Mutations in an antibody Fv designed against TtuA

The target is the HTH-type transcriptional regulator TtuA from Hyphomicrobiales, or possibly one domain of it. Every structure here is a prediction, and effects on binding are computed from those structures, not measured.

Target sequence: MQFGIVFMELRQLSYFVAVAEELHFGRAAMRVNIAQPALSTQVQALEKGLGVQLLTRSTRKVELTRAGEVFYDRCVRMLGELDLSAEMARAAGGGCWFPRRTEPVRRIISIEN

Starting Fv: VH: QVQLQESGPGLVAPSQSLSITCTVSGFFLTWFSINWVRQPPGKGLEWLGMIFATGETSYNSALKSRLSISKDNSKSQVFLKMNSLHTDDTARYYCARSRFKNLAYWGQGTTVTVSS VL: DIVLTQSPASLSASVGETVTITCRASGNIDNMLAWYQQKQGKSPQLLVYYASRLQDGVPSRFSGSGSGTQYSLKINSLQPDDFGSYYCQHILDPGTFGGGTKLEIK

In silico complex, binder last:
Amino acid sequence: MQFGIVFMELRQLSYFVAVAEELHFGRAAMRVNIAQPALSTQVQALEKGLGVQLLTRSTRKVELTRAGEVFYDRCVRMLGELDLSAEMARAAGGGCWFPRRTEPVRRIISIEN
Amino acid sequence: QVQLQESGPGLVAPSQSLSITCTVSGFFLTWFSINWVRQPPGKGLEWLGMIFATGETSYNSALKSRLSISKDNSKSQVFLKMNSLHTDDTARYYCARSRFKNLAYWGQGTTVTVSS
Amino acid sequence: DIVLTQSPASLSASVGETVTITCRASGNIDNMLAWYQQKQGKSPQLLVYYASRLQDGVPSRFSGSGSGTQYSLKINSLQPDDFGSYYCQHILDPGTFGGGTKLEIK
């Protein structure tokens, strides 16, 4: 069995979480500051890599599948751990009494990808 | 485990301002929106507004001129401010976090009484 | 904005009975509806989302149904612990609540 990280990018997880929170691709795209077709393509790539649909789509609505609900809960935990890890690394690196960062680690990671 | 707790002033005089703090744990405010809901005594639930993960806000249109929602991500705190209080603003105030738009996690609420 | 009309406003029923509470939307909400239970003195709790899916930990005697503008919450085999108020909510924008239904068990 090949390790699943090879098929996923962190920005795809954050894009999926944004769509799940908004239940709307257009609004999610605005929130993560990319074009809606690009957001949709990245979420579809995530689904293809996993081999399951995370979302159902119709002309009228977006819903999570049962797999989508499970994966959403896991993504929230994983991305939260990354944010906490980055904060701890900055504190350990001696930057803690310099100007504070106001942006979340998730946004920084997404920009770099 | 997701937790939310509201802290407010209890008693406030009319025409003054209300400030309530929602302190959260078990998740980061940079990932989730927080909603504010109130319930006057013996009455139903009224949605007040929300603050998005990005810091953008949305308000109940009937109350928008008096409401301000803000947050401090580093302190895991969300703030509700309401100006020009009336006795009708007496209510239990809740903060809640969504799970794909559904309000799955609620604080205990804090009671605010507007009276002279 | 969507207006939600709940009925009945109050309801009395005996333990063991089956009750149904309704929520009518002023326009099509495409199953984007949640149901909440609020026991006296407690915070609301999510019961049903997307009109028909049960939140984790909710007994299977609760069920949601409906489509378009007409939605229902059904409680089979009513238990004493089911006493309280029930609210529907349109979840998309804004977080519009119905007026509530008070369920009293006799």
């Amino acid at each position: 069995m090949q390790f699943g990280i090879v098929f996923m990018e962190l920005r795809q997880l954050s894009y999926f979480v944004a769509v799940a929170e908004e239940l709307h691709f257009g609004r999610a795209a605005m929130r993560v500051n990319i074009a809606q077709p690009a957001l949709s393509t990245q979420v579809q790539a995530l689904e293809k890599g996993l081999g399951v649909q995370l979302l159902t789509r119709s002309t009228r609505k977006v819903e999570l599948t049962r797999a989508g609900e499970v994966f959403y809960d896991r993504c929230v935990r994983m991305l939260g751990e990354l944010d906490l890890s980055a904060e701890m690394a900055r504190a350990a690196g001696g930057g803690c009494w310099f100007p504070r960062r106001t942006e979340p680690v998730r946004r920084i990671i997404s920009i770099e990808n | 485990q997701v937790q939310l707790q509201e802290s407010g002033p209890g008693l406030v005089a009319p025409s003054q301002s209300l400030s309530i703090t929602c302190t959260v744990s078990g998740f980061f405010l940079t990932w989730f929106s927080i909603n504010w809901v109130r319930q006057p005594p013996g009455k139903g639930l009224e949605w007040l507004g929300m603050i998005f993960a990005t810091g953008e806000t949305s308000y109940n249109s009937a109350l928008k001129s008096r409401l301000s929602i803000s947050k401090d991500n580093s302190k895991s705190q969300v703030f509700l401010k309401m100006n020009s209080l009336h006795t009708d603003d007496t209510a239990r105030y809740y903060c809640a976090r969504s799970r794909f738009k559904n309000l799955a996690y609620w604080g205990q609420g804090t009671t605010v009484t507007v009276s002279s | 904005d969507i207006v939600l009309t709940q009925s009945p406003a109050s309801l009395s029923a005996s333990v063991g009975e089956t009750v149904t509470i309704t929520c009518r939307a002023s326009g099509n909400i495409d199953n984007m509806l949640a149901w909440y239970q609020q026991k006296q003195g407690k915070s609301p709790q999510l019961l049903v989302y997307y009109a028909s899916r049960l939140q984790d930990g909710v007994p299977s005697r609760f069920s949601g149904s409906g489509s378009g503008t007409q939605y229902s919450l059904k409680i089979n085999s009513l238990q004493p612990d089911d006493f309280g108020s029930y609210y529907c909510q349109h979840i998309l924008d804004p977080g519009t609540f119905g007026g509530g239904t008070k369920l009293e068990i006799k």

Numbering is sequential along each chain. Binder residues are labelled heavy or light, and all others belong to the target.

The starting design lies across a largely helical surface. In CDR-H1, heavy F28 rests on G80, D83 and L84, heavy W31 lies among S14, V17, L79, D83 and R106, and heavy F32 covers E21 and V76. From CDR-H3, heavy R99 pairs with D73, heavy F100 sits against L64, E69 and Y72, and heavy K101 meets E22 and L23. The light chain reaches K61 in a loop, E63 and L64 in a strand, and the helical E69. Each round mutates the current lead, initially this design, and is compared with it.

Round 1. The variant carrying heavy F100T and light R53S is predicted to be a much weaker binder. Threonine is too small to replace the ring against L64, E69 and Y72. In CDR-L2, serine gives up the charge with which light R53 bridges E63 and E69. Either loss could matter, but the model cannot place the variant reliably, so its contacts are unknown.

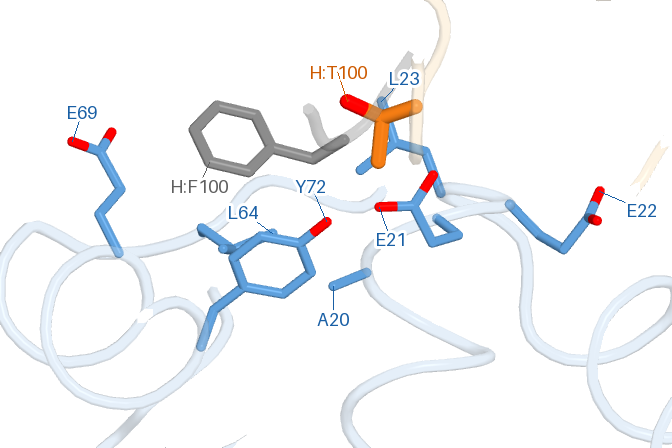
Heavy F100T overlaid on the earlier pose near L64, E69 and Y72, with the old side chain gray, the new one orange and target residues blue. Here and below, any dashes link polar atoms that lie close in one sampled model; the discussion ignores those that don't recur across predictions.

Round 2. The likely effect of heavy F52E with heavy S98Y is that binding gets far weaker. In the lead, heavy F52 of CDR-H2 lies against target R31, and heavy S98 of CDR-H3 hydrogen-bonds to E21. Glutamate could in principle pair with the arginine, while tyrosine may crowd a site that holds a small residue. No dependable complex emerges to test either idea.

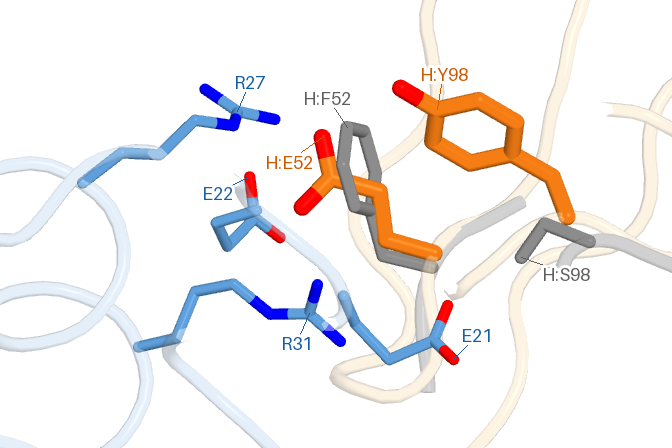
Heavy F52E and heavy S98Y overlaid on the earlier pose, with target E21, E22, R27 and R31.

Round 3. When heavy A53Q and light Y49R are introduced, predicted binding is greatly weakened. Heavy A53 in CDR-H2 only grazes target R31, whereas the framework residue light Y49 lies against E69 and hydrogen-bonds to it. Arginine would complement that glutamate's charge but lacks the ring, whose fit may matter more. The variant's placement is too uncertain to say.

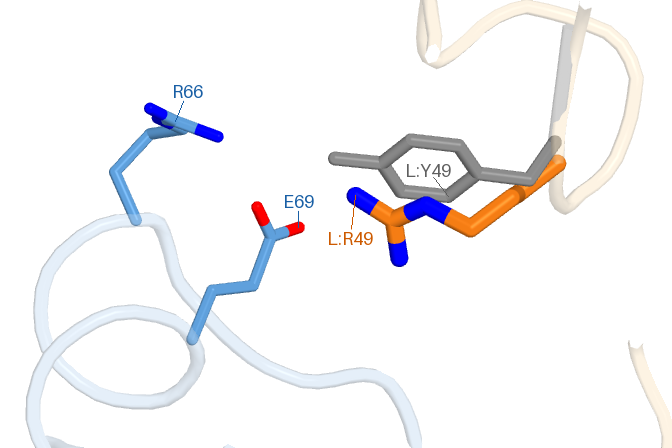
Light Y49R overlaid on the earlier pose beside R66 and E69.

Round 4. Heavy F28Y and heavy F100D render the modelled binder far less potent, with no trustworthy binding mode. The first adds a hydroxyl to the ring lying on G80, D83 and L84. The second puts a negative charge where phenylalanine meets L64, Y72 and the acidic E69. That looks the harsher change, although the two are not separated.

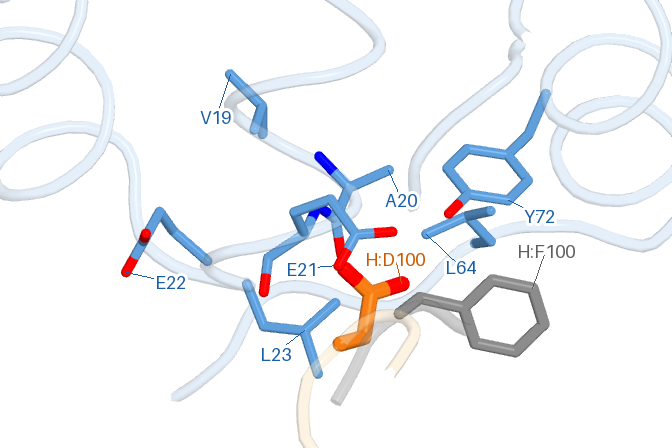
Heavy F100D overlaid on the earlier pose among E21, L23, L64 and Y72.

Round 5. The predicted consequence of heavy W31R with heavy F100A is severely weakened binding. Heavy W31 offers a broad surface to V17 and L79 and a hydrogen bond to D83. Arginine could still engage D83, but alanine cannot replace the CDR-H3 ring. Removing these aromatics together may leave too little packing, though the structure is too uncertain to show it.

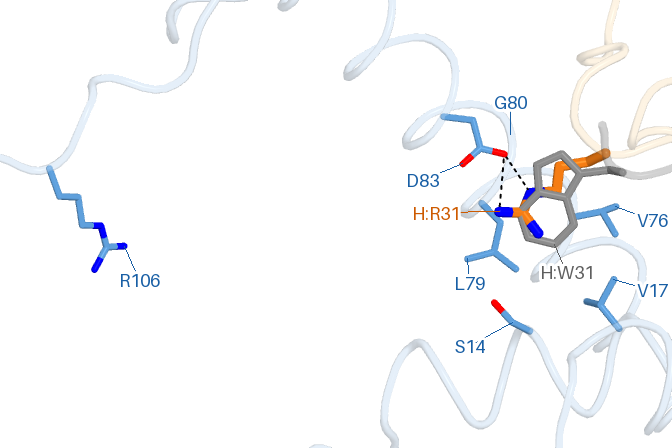
Heavy W31R with S14, V17, L79, D83 and R106.

Round 6. The heavy W31G and heavy F52L mutations sharply reduce predicted affinity. Glycine leaves no side chain to cover L79 or bond to D83, and may loosen CDR-H1. Leucine is a milder replacement for the ring against target R31. The glycine is the likelier cause, but that is an inference from chemistry, as no reliable pose is found.

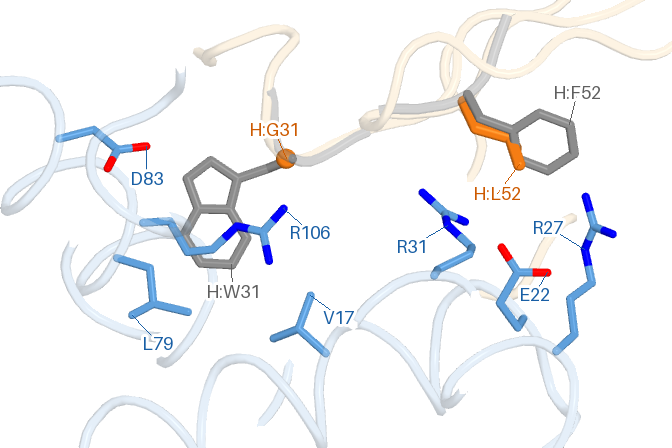
Heavy W31G and heavy F52L overlaid on the earlier pose, with target V17, R31, L79 and D83.

Round 7. With light D30T and light Y50D, the lead is expected to become a far weaker binder. Light D30 in CDR-L1 bonds to K61 through the backbone, an interaction threonine might retain. Light Y50 in CDR-L2 covers L23 and E63, so aspartate both removes a ring and brings acid toward acid. The model settles on no convincing arrangement.

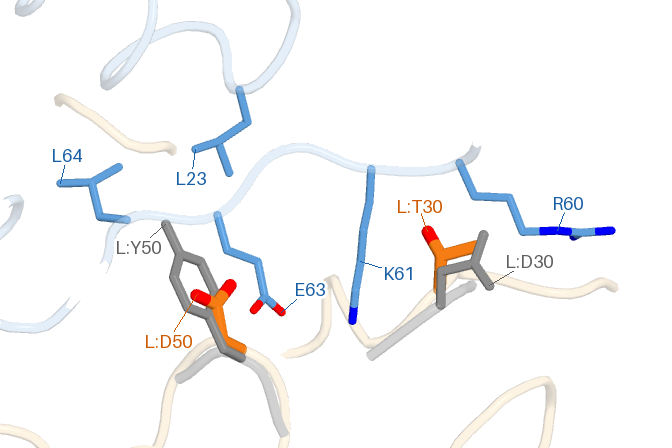
Light Y50D and light D30T overlaid on the earlier pose, with L23, K61 and E63.

Round 8. Heavy R99Q with light Y50H is likely to make binding much weaker. Neutral glutamine cannot reproduce the salt bridge from heavy R99 to D73, and histidine offers L23 and E63 a smaller, more polar ring. Neither looks drastic, yet together they leave the docking unresolved.

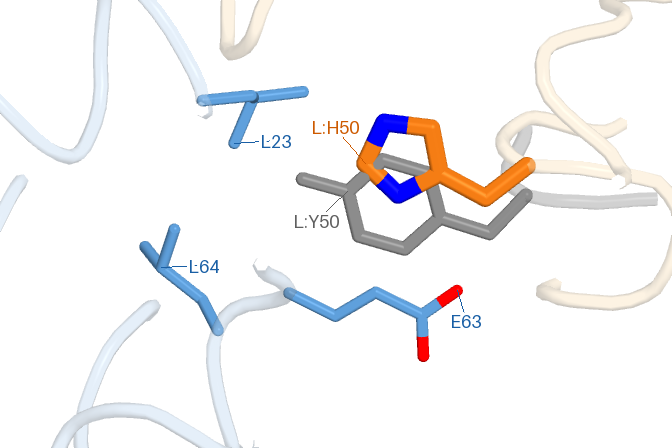
Light Y50H beside L23, E63 and L64.

Round 9. When heavy S98R and heavy F100N enter the lead, modelled binding falls steeply. Arginine might suit the charge of E21 but needs far more room than serine, and asparagine is a poor substitute for the ring against L64 and Y72. Again there is no credible pose, as in every round so far that replaces heavy F100.

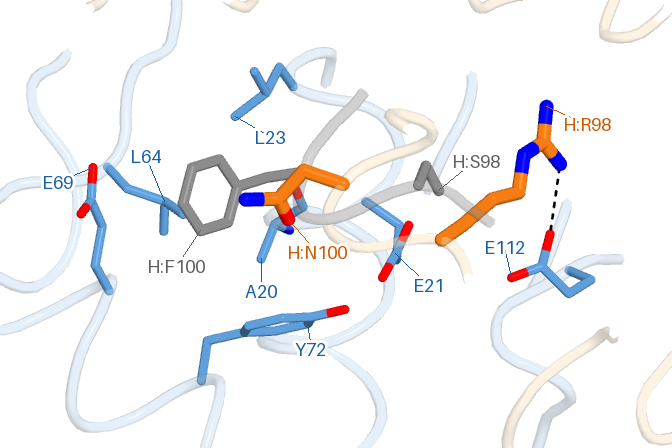
Heavy F100N and heavy S98R with E21, L64, E69 and Y72.

Round 10. Heavy F32I and heavy K101R render the binder far more potent in the prediction. Isoleucine keeps the contact with V76 and releases E21. Where lysine rested on E22 and L23, arginine adds a salt bridge to E22 and a hydrogen bond to the E21 backbone, although the like-charged R27 stays close. Its longer reach and branched charged tip plausibly suit this acidic patch. Nearby, heavy F28 gains E81, heavy T30 bonds to D83 and heavy W31 reaches V76. The credit belongs to the pair, which is carried forward in the new lead.

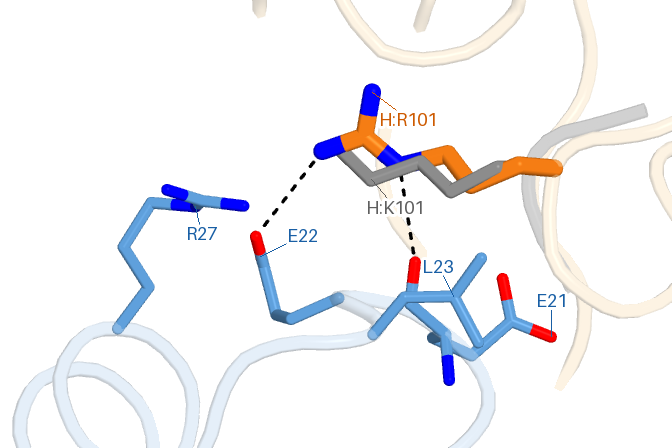
Heavy K101R with E21, E22, L23 and R27.

Round 11. The computed consequence of heavy S33L with heavy A53P is greatly weakened binding. In the current lead, heavy S33 of CDR-H1 hydrogen-bonds to E21, which a leucine side chain cannot do. Heavy A53 has no consistent contact, but proline could distort CDR-H2. The complex is too poorly defined to distinguish these explanations.

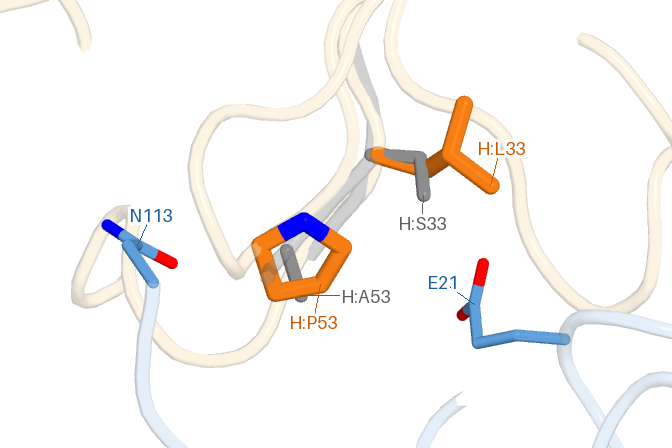
Heavy S33L and heavy A53P overlaid on the earlier pose, with E21 and N113.

Round 12. Mutating heavy S33E and light L92R reduces predicted affinity. The hydrogen bond to E21 gives way to glutamate pressed against glutamate. In CDR-L3, leucine's contact with L23 is replaced by an arginine close to R27. Each mutation thus brings like charges together, a plausible reason for the decline. Heavy W31 and heavy I32 also lose V76.

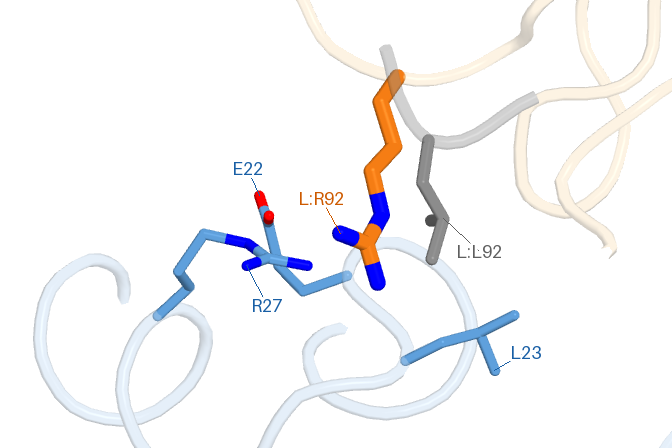
Light L92R with E22, L23 and R27.

Round 13. The variant with heavy S33D and heavy F100A is a much weaker binder in the model. Aspartate forms a salt bridge with target R31, but it sits near the like-charged E21 and loses serine's hydrogen bond. Alanine only brushes the site that phenylalanine filled. The new ion pair evidently does not make up for these losses.

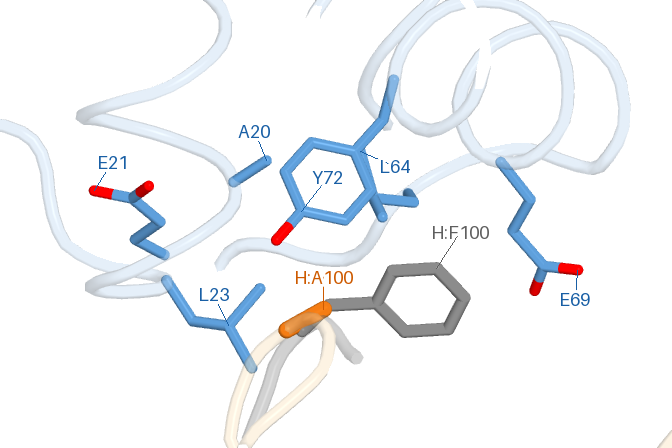
Heavy F100A with L23, L64, E69 and Y72.

Round 14. The likely effect of heavy W31R and heavy F100A, now on the current lead, is that binding gets weaker. This time the contacts can be read. The arginine hydrogen-bonds to S14, lies on L79 and forms a salt bridge with D83, while giving up tryptophan's contact with V76 and its bond to the L79 backbone. Alanine again makes only glancing contact near L64 and Y72. Since the arginine is well engaged, the missing CDR-H3 ring is the more probable liability.

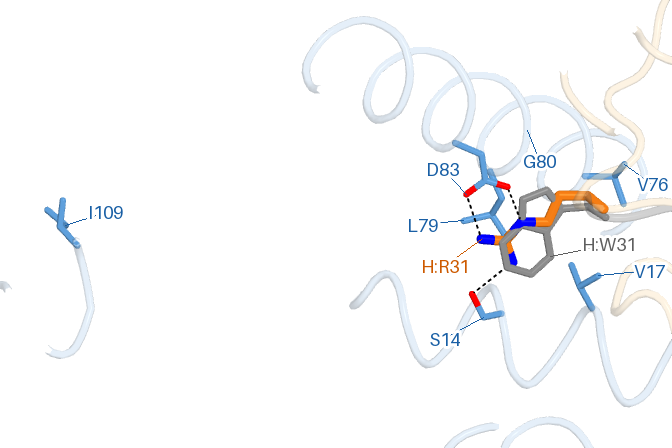
Heavy W31R with S14, V76, L79 and D83.

Round 15. When light N28Q and light Y49L are introduced, computed binding is much weakened. The CDR-L1 mutation gives up only a faint contact with R60. Leucine, however, lacks tyrosine's hydrogen bond to E69 and scarcely reaches it, and light M32 loses E63. Together with round 3, this suggests that the tyrosine matters, though it is never replaced alone.

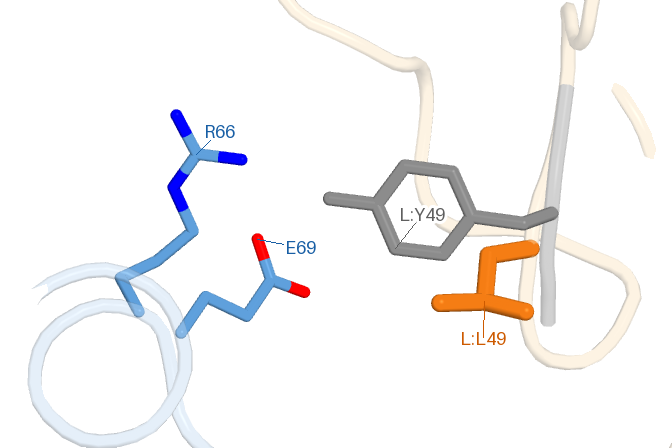
Light Y49L beside R66 and E69.

Round 16. Heavy F28L and heavy R97K make the binder less potent, as modelled. Leucine retains G80 but no longer reaches E81 or L84, suggesting that this helical surface favors a broad ring. At the base of CDR-H3, lysine loses arginine's marginal contact with V76. Heavy F27 moves onto V76 and R77, while heavy W31 and heavy I32 lose V76.

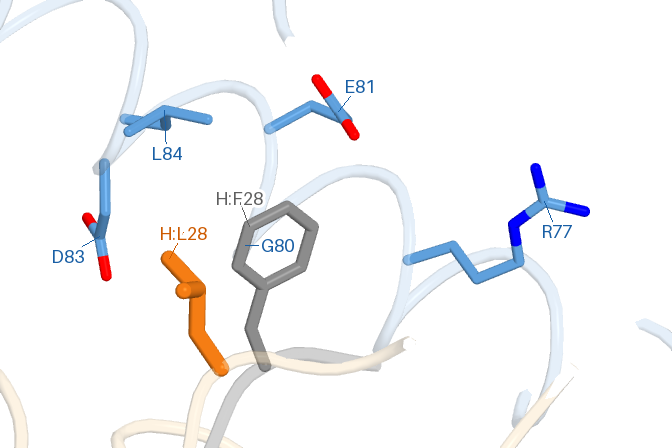
Heavy F28L with G80, E81 and L84.

Round 17. The predicted consequence of heavy S33T with heavy S98N is essentially preserved binding. Threonine keeps a hydroxyl and the hydrogen bond to E21, while asparagine, like serine in this lead, only skims E21 and Y72. Heavy R97 gains a bond to Y72, and heavy W31 and heavy I32 lose V76. Small neutral polar residues appear tolerated here, but the lead stays unchanged.

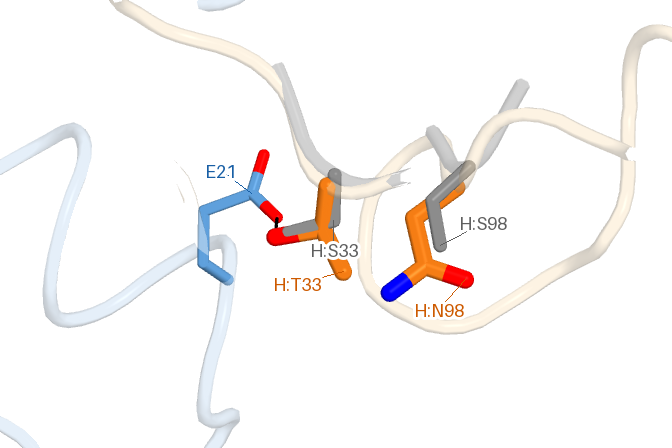
Heavy S98N and heavy S33T beside E21.

Round 18. The heavy W31R and heavy F52V mutations enhance predicted affinity. As in round 14, arginine bonds to S14, lies on L79 and turns tryptophan's hydrogen bond to D83 into a salt bridge, but here heavy F100 is intact. Valine makes only slight contact with target E22 and R31, where phenylalanine lay firmly on the latter, so its contacts reveal no benefit. Heavy G26 gains a backbone bond to R77 and heavy R97 bonds to Y72, while heavy I32 loses V76. Neither mutation is isolated, but the result supports heavy F100A as the liability in rounds 5 and 14. Both mutations are kept.

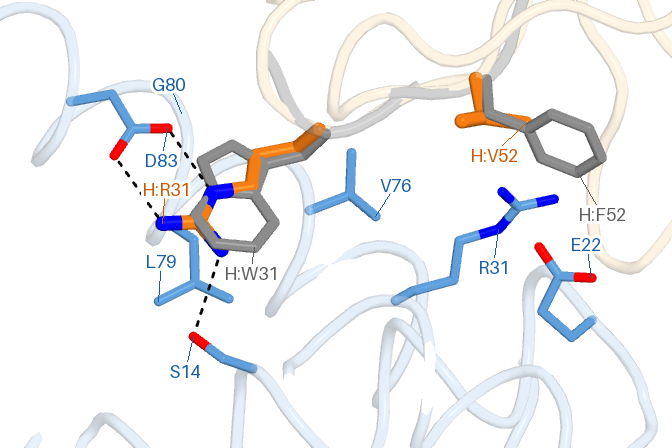
Heavy W31R and heavy F52V with target S14, E22, R31, L79 and D83.

This last variant is the best design overall. It differs from the start by heavy W31R, F32I, F52V and K101R, has a confidently modelled interface, and is predicted to bind far more strongly.

Final Fv: VH: QVQLQESGPGLVAPSQSLSITCTVSGFFLTRISINWVRQPPGKGLEWLGMIVATGETSYNSALKSRLSISKDNSKSQVFLKMNSLHTDDTARYYCARSRFRNLAYWGQGTTVTVSS VL: DIVLTQSPASLSASVGETVTITCRASGNIDNMLAWYQQKQGKSPQLLVYYASRLQDGVPSRFSGSGSGTQYSLKINSLQPDDFGSYYCQHILDPGTFGGGTKLEIK

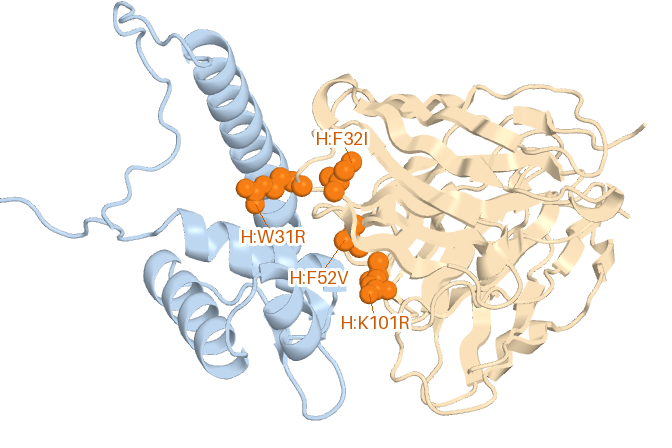
The final complex, with the target pale blue, the binder pale orange and side chains that differ from the start as orange spheres.

The predictions favor a binder that meets this target's acidic residues with well-placed arginines: heavy R31 at D83, heavy R99 at D73, heavy R101 at E22, and light R53 at E63 and E69. Conversely, heavy E56 and light D30 pair with target R31 and R60. Between these charges the models favor aromatic rings, most consistently heavy F100 against L64, E69 and Y72, along with heavy F28 over G80, E81 and L84, light Y49 at E69 and light Y50 at E63. Heavy position 33 suits a small hydroxyl residue bonded to E21, and heavy position 98 a small polar one. Rings are dispensable at heavy positions 31, 32 and 52, where arginine, isoleucine and valine serve in the final design.

The predictions disfavor small or polar replacements for heavy F100, acids beside E21 or E63, arginine at light position 92 near R27, and bulky residues at heavy positions 33 and 98. Because every round changes two residues, these preferences are inferences from paired mutations and await experimental testing.